A nanobody against a uPAR/Ly6 domain protein

The nanobody covers a face of its target, a uPAR/Ly6 domain-containing protein from Laurasiatheria, that is built from several β-strands and adjoining loops. One part of this surface is rich in phenylalanine and other hydrophobic residues, while the neighboring part carries arginines, a histidine, an aspartate and polar amides. Nothing here is measured: all structures and binding effects are computational predictions.

Target sequence: PRRVQGLCVLLSLPKVSEWATLCMVCNNFKRGHCLRGKANCTMEQGPGCRTRDFFIFTERDGWSYNHTQLDCFDHCLPSSFHFGVLKISSFCCKGQDFCNRYQGKGQEWKPR

Starting nanobody (VHH): QVQLVESGGGLVQAGGSLTLSCVASGRVSSIDAMGWFRQAPGKEREFVAAITVRSGVANYADSVKGRFTISRDDAKNTVYLQMNSLKPEETAVYYCAAVLLESSTSPEGDQIYWGQGTQVTVSS

Here is the predicted structure of the unmutated complex.
Amino acid sequence: PRRVQGLCVLLSLPKVSEWATLCMVCNNFKRGHCLRGKANCTMEQGPGCRTRDFFIFTERDGWSYNHTQLDCFDHCLPSSFHFGVLKISSFCCKGQDFCNRYQGKGQEWKPR
Amino acid sequence: QVQLVESGGGLVQAGGSLTLSCVASGRVSSIDAMGWFRQAPGKEREFVAAITVRSGVANYADSVKGRFTISRDDAKNTVYLQMNSLKPEETAVYYCAAVLLESSTSPEGDQIYWGQGTQVTVSS
Repeated sequence: PRRVQGLCVLLSLPKVSEWATLCMVCNNFKRGHCLRGKANCTMEQGPGCRTRDFFIFTERDGWSYNHTQLDCFDHCLPSSFHFGVLKISSFCCKGQDFCNRYQGKGQEWKPR
Repeated sequence: QVQLVESGGGLVQAGGSLTLSCVASGRVSSIDAMGWFRQAPGKEREFVAAITVRSGVANYADSVKGRFTISRDDAKNTVYLQMNSLKPEETAVYYCAAVLLESSTSPEGDQIYWGQGTQVTVSS
């Protein structure tokens, strides 16, 4: 009874990844700073925290990093998408609160 | 699904100006970027300008930089393209486009939505 009660309390503690994961939100992250829309969000299920790096193509410079967005997205999958001269690369992390804040160091493009 | 309706096209003399508008409706909260493309007769559709929705970052084709300005009204889900100093080679059908970067499990499979286009004719 006492051992069972103590074990039940420990076993009943929610796992962060099963209940919620906290993610950083930022609409324009650049050079280590959130320039627009800093906040937090909660993912109850799914892959959790999203990082999206935006690249811009010009004939003079080719592809260059522009900025990063961070948010919660319940269908997050790694992807890359082109829209005119924009390339948007998406990355996902889970299982650790704010795991996407380090991936938003967006001055350097990191292939995945 | 998203619907895009362009307006503001027409006939203008070289050196003139026009403003195009594009109103988005439907599932507009999921739009990540909006932009303009154009297609001249016998040519492929080419990028003109885009603006990211949440970050507000504008991007332009090199050929229009300094003459065209893209902007967005969040409350109206409307993107504008101000075109100044127009050249005859910019005669084309101008298309509004919107990008939704939803899950790969989306049944649509296509992440770009297009409007019907609006004709811009620049006379010499």

Residues are numbered sequentially along each chain, not by an antibody scheme. Each design modifies the running best, initially the starting nanobody, and is compared with it.

Design 1. The binder is altered by D110V in CDR3, where Asp110 has no stable contact with the target. Its predicted grip is thereby loosened, and the substitution is dropped. Val110 reaches target Phe81 and binder Glu102 gains a salt bridge to target Arg50, but binder Ile112 loses target Phe83. The β-branched side chain may rearrange the loop at a cost that the new contacts do not repay.

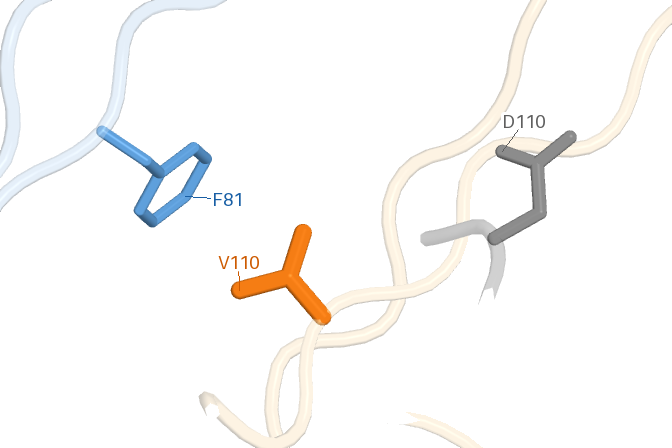
D110V beside target Phe81, with the old binder overlaid on the new pose, the old side chain in gray, the new one in orange and the target in blue. Only one of the repeated predictions is pictured each time, with dashes for its possible hydrogen bonds; the text follows the consensus of the predictions, so the two can differ.

Design 2. M34N+G56R replaces Met34 in CDR1, which only grazes target Phe83, and Gly56 in CDR2, at the fringe of target Arg36. The predicted effect on binding is favorable, and this becomes the running best. Asn34 stays marginal, and Arg56 brings a like charge near target Arg36. Binder Ser55 loses its backbone hydrogen bond to that arginine, and binder Asn59 loses target Leu86. These contacts do not explain the gain, and neither substitution can be credited alone.

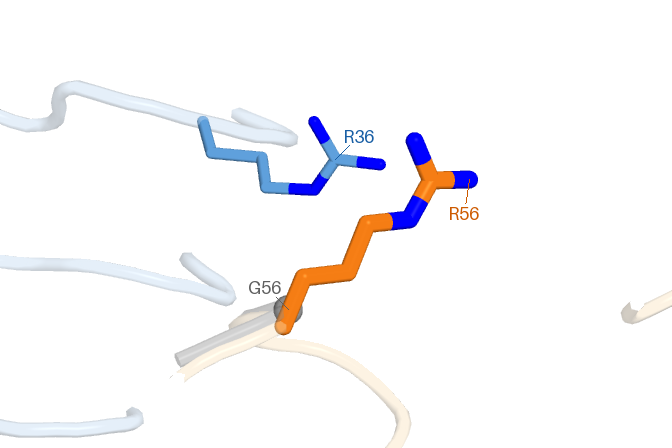
G56R and target Arg36.

Design 3. S55T+D110S changes CDR2 Ser55, which rests against target His67 and hydrogen-bonds to it, and CDR3 Asp110, which in the running best lies against target Phe81. The variant should bind far less tightly than the running best and is discarded. The modelled complex is too uncertain to read contacts from. Threonine keeps the hydroxyl, but its extra methyl may crowd the site, and the loss of Asp110 could matter as much.

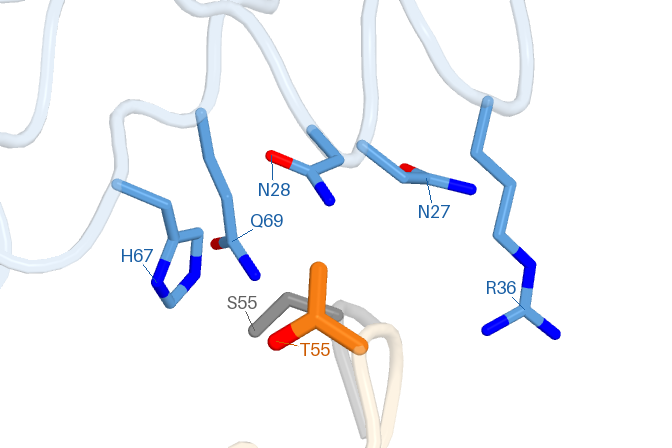
S55T among target Asn27, Asn28, Arg36, His67 and Gln69.

Design 4. T105P, at a CDR3 position with no persistent target contact, is expected to leave affinity about intact. The running best stays. Pro105 also finds no steady partner, and binder Asn59 slips off target Val85. This part of the loop apparently accepts a stiffer backbone without profiting from it.

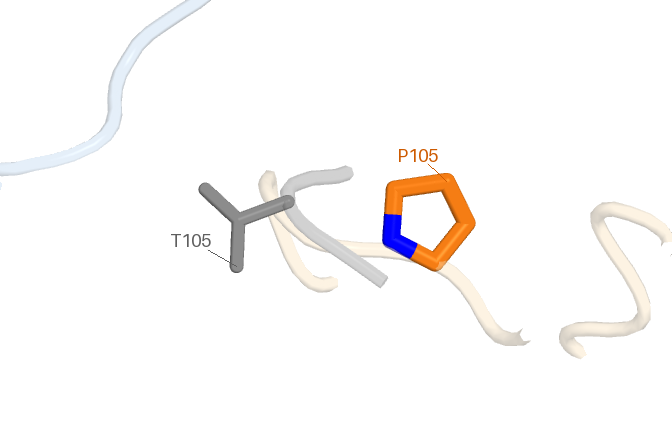
T105P, with the old binder overlaid on the new pose and no target residue near enough to draw.

Design 5. R54S+L101G alters two well-connected residues. CDR2 Arg54 forms a salt bridge with target Asp71, hydrogen-bonds to Gln69, makes a backbone hydrogen bond with Arg36 and touches Asn27, though it sits near the like charges of Arg50 and Arg52. CDR3 Leu101 lies against target Phe81 and Ile88. The modelled grip is greatly loosened, and the pair is rejected. Ser54 retains only the Asn27 contact and the backbone bond, while Gly101 offers just a backbone hydrogen bond to target Arg50. Losing both a salt bridge and a hydrophobic side chain probably outweighs any relief of repulsion.

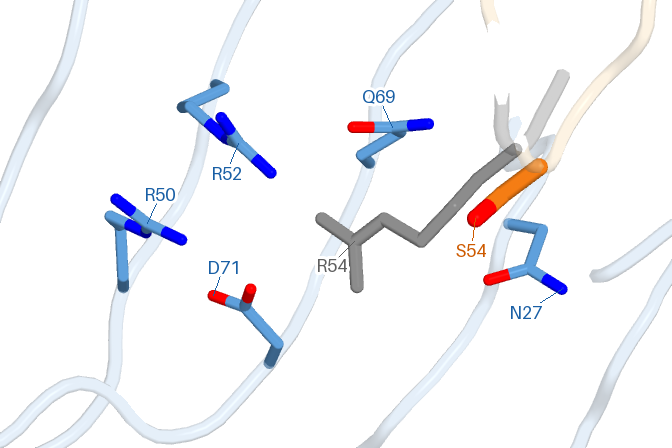
R54S with target Asn27, Arg50, Arg52, Gln69 and Asp71.

Design 6. R56G+D110V returns CDR2 Arg56, near target Arg36, to glycine and replaces Asp110, next to target Phe81. The computed effect on binding is strongly detrimental, so neither is kept. No reliable binding mode emerges. Since D110V is already unfavorable in design 1, this result cannot establish the worth of Arg56.

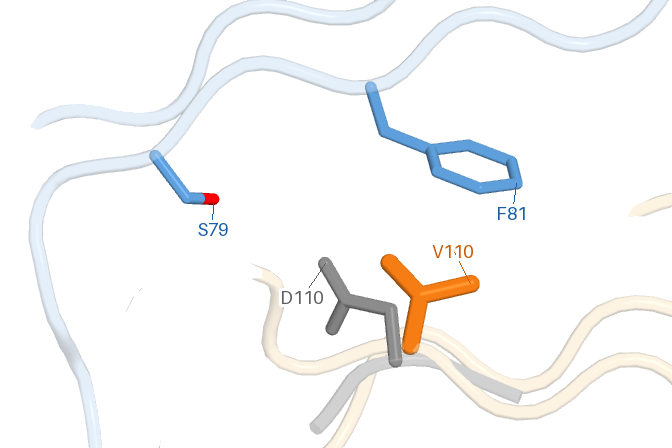
D110V near target Ser79 and Phe81.

Design 7. S104T+D110V changes CDR3 Ser104, which brushes target His75, along with Asp110 at target Phe81. This variant should bind much less tightly than the running best, which stands. Thr104 settles against His75 and Val110 keeps the Phe81 contact, so the contacts give no reason for the loss. Suspicion falls on the recurring valine.

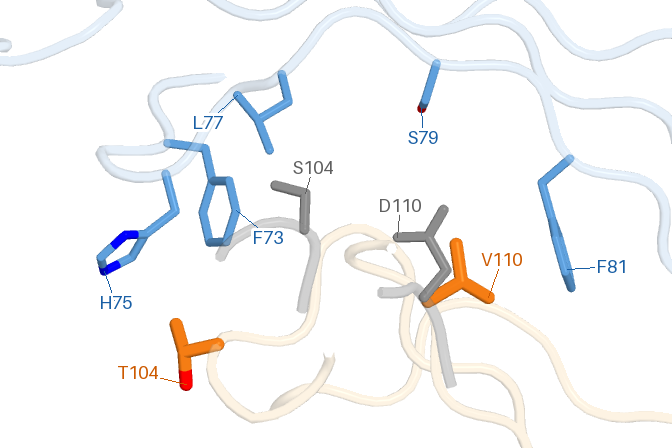
S104T+D110V with target Phe73, His75, Leu77, Ser79 and Phe81.

Design 8. R54Q+S55G changes neighbors in CDR2: Arg54, paired with target Asp71 and Gln69, and Ser55, bonded to target His67. It is expected to lower affinity sharply and is set aside. The binder cannot be placed with confidence. Glutamine cannot form the salt bridge and glycine has no hydroxyl, so the loop plausibly loses two polar anchors at once.

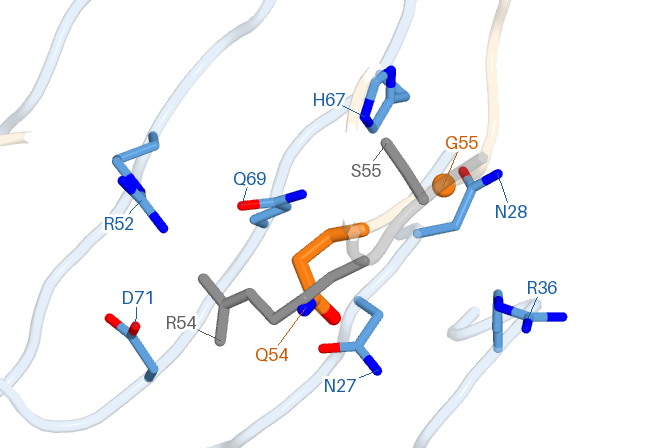
R54Q+S55G overlaid on the earlier design's pose, with target Asn27, Asn28, Arg36, Arg52, His67, Gln69 and Asp71.

Design 9. D110V is now made alone in design 2, where Asp110 touches target Phe81. The predicted grip is loosened severely, no dependable pose is found, and the aspartate stays. This substitution is therefore enough to account for designs 6 and 7. Although an aromatic neighbor might seem to invite valine, aspartate may be needed to shape CDR3 or to complement the target's positive charge.

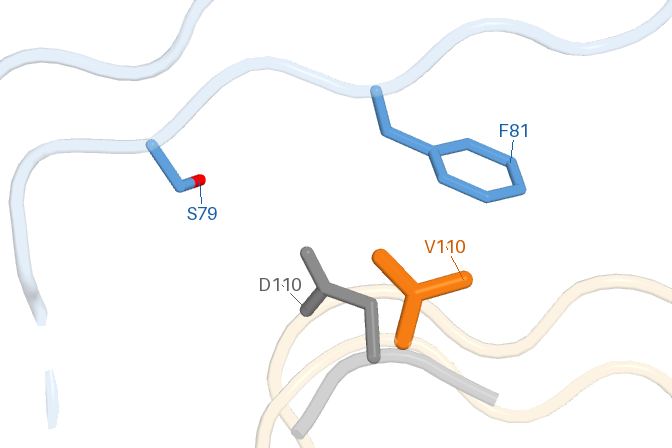
D110V alongside target Ser79 and Phe81.

Design 10. S55W+I112F puts aromatic rings in place of Ser55, at target His67, and CDR3 Ile112, at target Phe81. The predicted effect is highly detrimental, and the running best is unchanged. The resulting pose is not trustworthy. Tryptophan is probably too large for the serine's polar niche, though the phenylalanine may contribute.

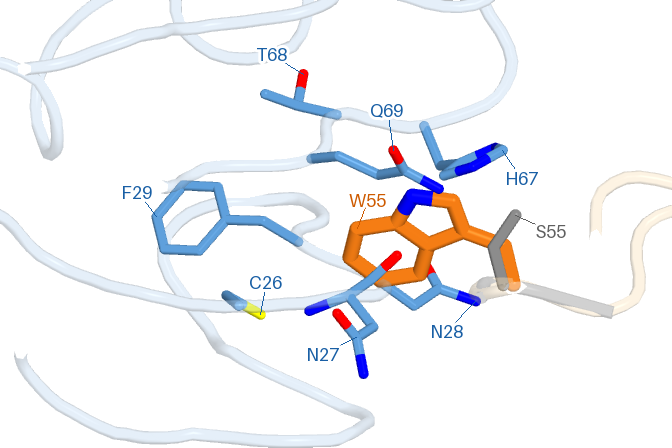
S55W overlaid on the earlier design's pose, with target Cys26, Asn27, Asn28, Phe29, His67, Thr68 and Gln69.

Design 11. T52V changes a CDR2 threonine that sits against target Phe54. The variant should bind more tightly than the running best and takes its place. Val52 touches both Phe54 and His67 of the target. Binder Phe37 gains target Gly84 and binder Leu101 gains a backbone hydrogen bond to target Arg52, while binder Asn59 and Glu102 lose target Val85 and Phe73, respectively. Valine keeps threonine's shape but trades a hydroxyl for a methyl, which likely suits the aromatic surroundings and avoids burying a polar group.

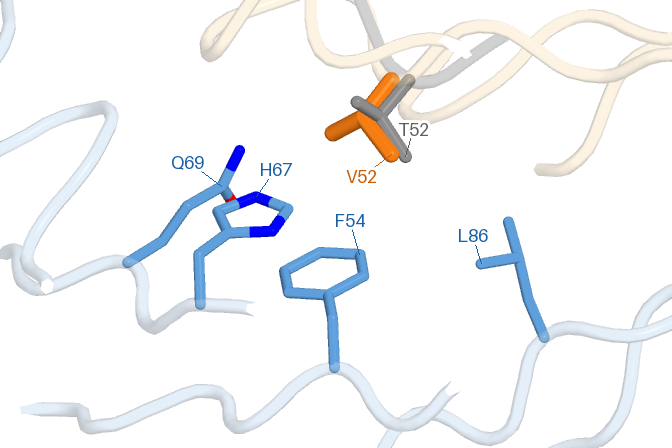
T52V with target Phe54, His67, Gln69 and Leu86.

Design 12. A33I+S106G replaces CDR1 Ala33, which touches target Phe83, and CDR3 Ser106, which has no steady partner. The pair is expected to raise affinity and is carried forward. Ile33 spans target Phe83, Leu86 and Ile88, whereas Gly106 stays clear of the target. Binder Leu101 gives up its new hydrogen bond, and binder Ser104 eases away from target His75. Better filling of the hydrophobic patch is the likeliest explanation, but an effect of glycine on the loop cannot be excluded.

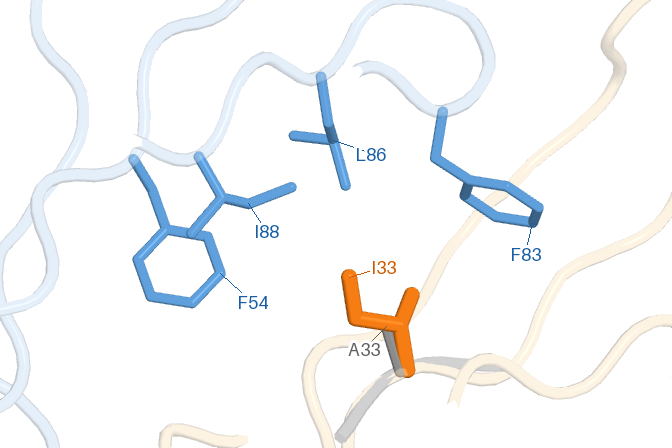
A33I with target Phe54, Phe83, Leu86 and Ile88.

Design 13. The binder is altered by S104Y, at a CDR3 serine now just skimming target Ser79. Its modelled grip is kept about as it was, and the substitution is not adopted. Tyr104 leans on target His75, a contact that is probably too peripheral to add much.

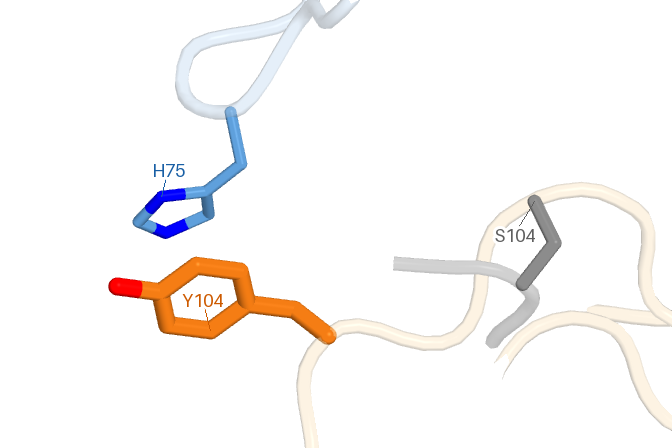
S104Y and target His75, with the old binder overlaid on the new pose.

Design 14. S55Y replaces the serine that now nestles against target Asn28 and His67, still hydrogen-bonded to the latter. The computed effect on binding is very detrimental, so Ser55 is retained. No convincing complex is predicted. With only this position changed, the result suggests that a hydroxyl on a bulky ring cannot stand in for one held close to the backbone.

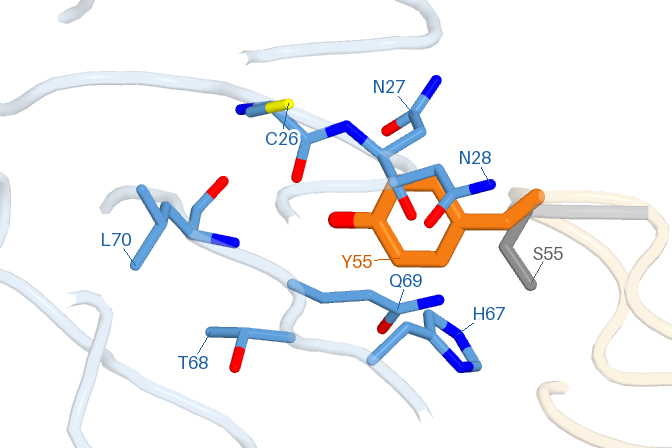
S55Y overlaid on the earlier design's pose, with target Cys26, Asn27, Asn28, His67, Thr68, Gln69 and Leu70.

Design 15. G35Q+V99P changes CDR1 Gly35, at the edge of target Phe83, and CDR3 Val99, which touches target Phe81 and Phe83. The variant should bind far more weakly than the running best and is dropped. Pro99 keeps both contacts, and Gln35 and binder Trp114 now meet Phe83. However, binder Ile33 loses target Phe83 and Ile88, and binder Phe47 loses target Gly84. Glutamine may take up space that Phe83 needs, or proline may distort the loop's base.

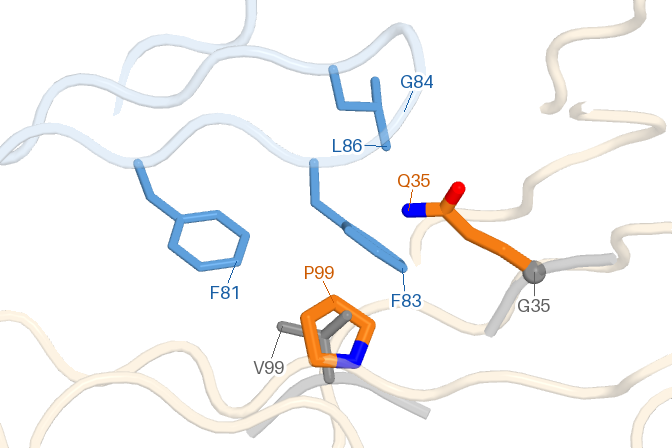
G35Q+V99P with target Phe81, Phe83, Gly84 and Leu86.

Design 16. S55N+I112F replaces Ser55, at target Asn28 and His67, and Ile112, now against both target Phe81 and Phe83. It is expected to lower affinity greatly and is not kept. Phe112 preserves both contacts, and Asn55 hydrogen-bonds to target His67 and the Asn27 backbone, also making a backbone bond with Arg36. Yet binder Arg54 loses its own bond to Arg36, binder Val52 loses His67, and binder Ile33 loses target Leu86. The new bonds seem to come at the price of the surrounding fit, though either substitution could be responsible.

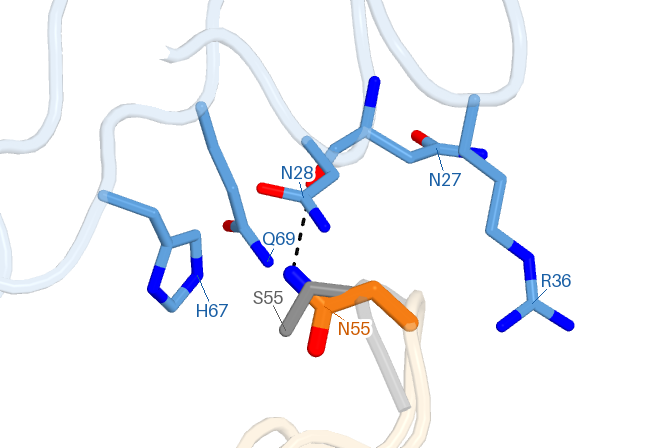
S55N with target Asn27, Asn28, Arg36, His67 and Gln69.

Design 17. V52A+A97I shrinks CDR2 Val52, against target Phe54 and His67, and enlarges CDR3 Ala97, against target Phe83. The predicted grip is much loosened, and the pair is rejected. Ala52 reaches only Phe54, while Ile97 still touches Phe83. Binder Ile33 loses target Leu86 and Ile88, and binder Arg54 no longer rests on target Gln69. A gap at one position and crowding at the other may together unseat the binder.

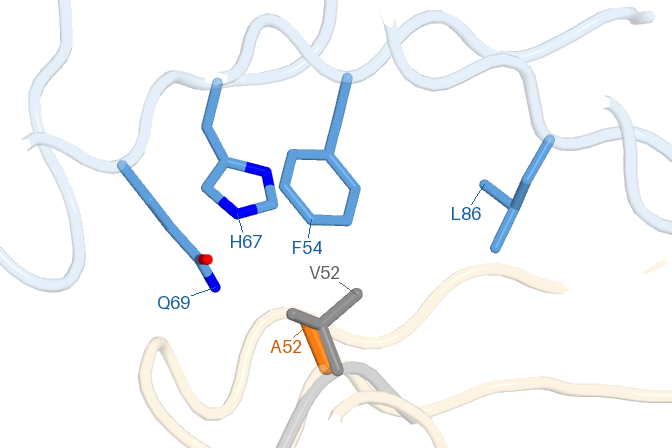
V52A with target Phe54, His67, Gln69 and Leu86.

The overall best is design 12, carrying A33I+M34N+T52V+G56R+S106G. It is predicted to bind far better than the starting nanobody, through a confidently modelled interface.

Final sequence: QVQLVESGGGLVQAGGSLTLSCVASGRVSSIDINGWFRQAPGKEREFVAAIVVRSRVANYADSVKGRFTISRDDAKNTVYLQMNSLKPEETAVYYCAAVLLESSTGPEGDQIYWGQGTQVTVSS

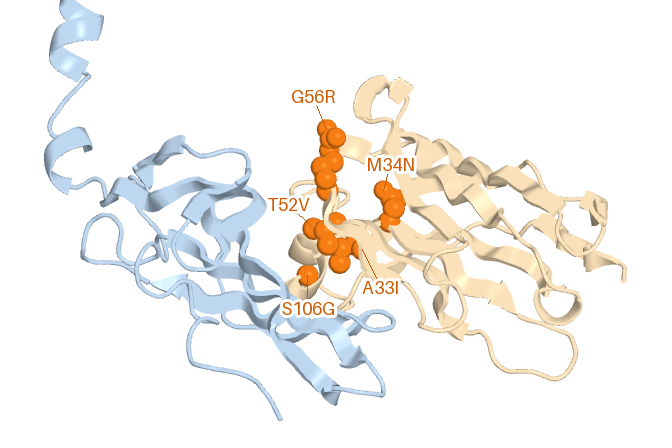
The final complex, with the target in pale blue, the binder in pale orange and side chains that differ from the start as orange spheres.

The predictions favor a binder that encloses the target's hydrophobic patch with well-fitted nonpolar side chains. Target Phe83 is central, surrounded by binder Ile33, Phe37, Ala50, Ala97, Val99 and Ile112. Binder Val99, Leu101 and Ile112 cover target Phe81, and framework Phe47 covers target Gly84 and Val85. Valine is preferred to threonine at binder position 52, beside target Phe54. Isoleucine at binder position 33, reaching target Leu86 and Ile88, also looks favorable, although it is tested only with Gly106.

On the polar side, the favored design pairs binder Asp32 with target Arg52 and binder Arg54 with target Asp71, and keeps a small serine at position 55 to bond with target His67. Binder Asn34 and Arg56 help as a pair for unclear reasons, and positions 104 and 105 tolerate some change without benefit. The clearest things to avoid in the binder are valine in place of Asp110 and a bulky ring at position 55. Replacing Arg54 or enlarging Gly35, Ala97 or Ile112 also looks risky, though each is seen only alongside another substitution. Throughout, the predictions reward an added contact only when the rest of the interface stays well seated.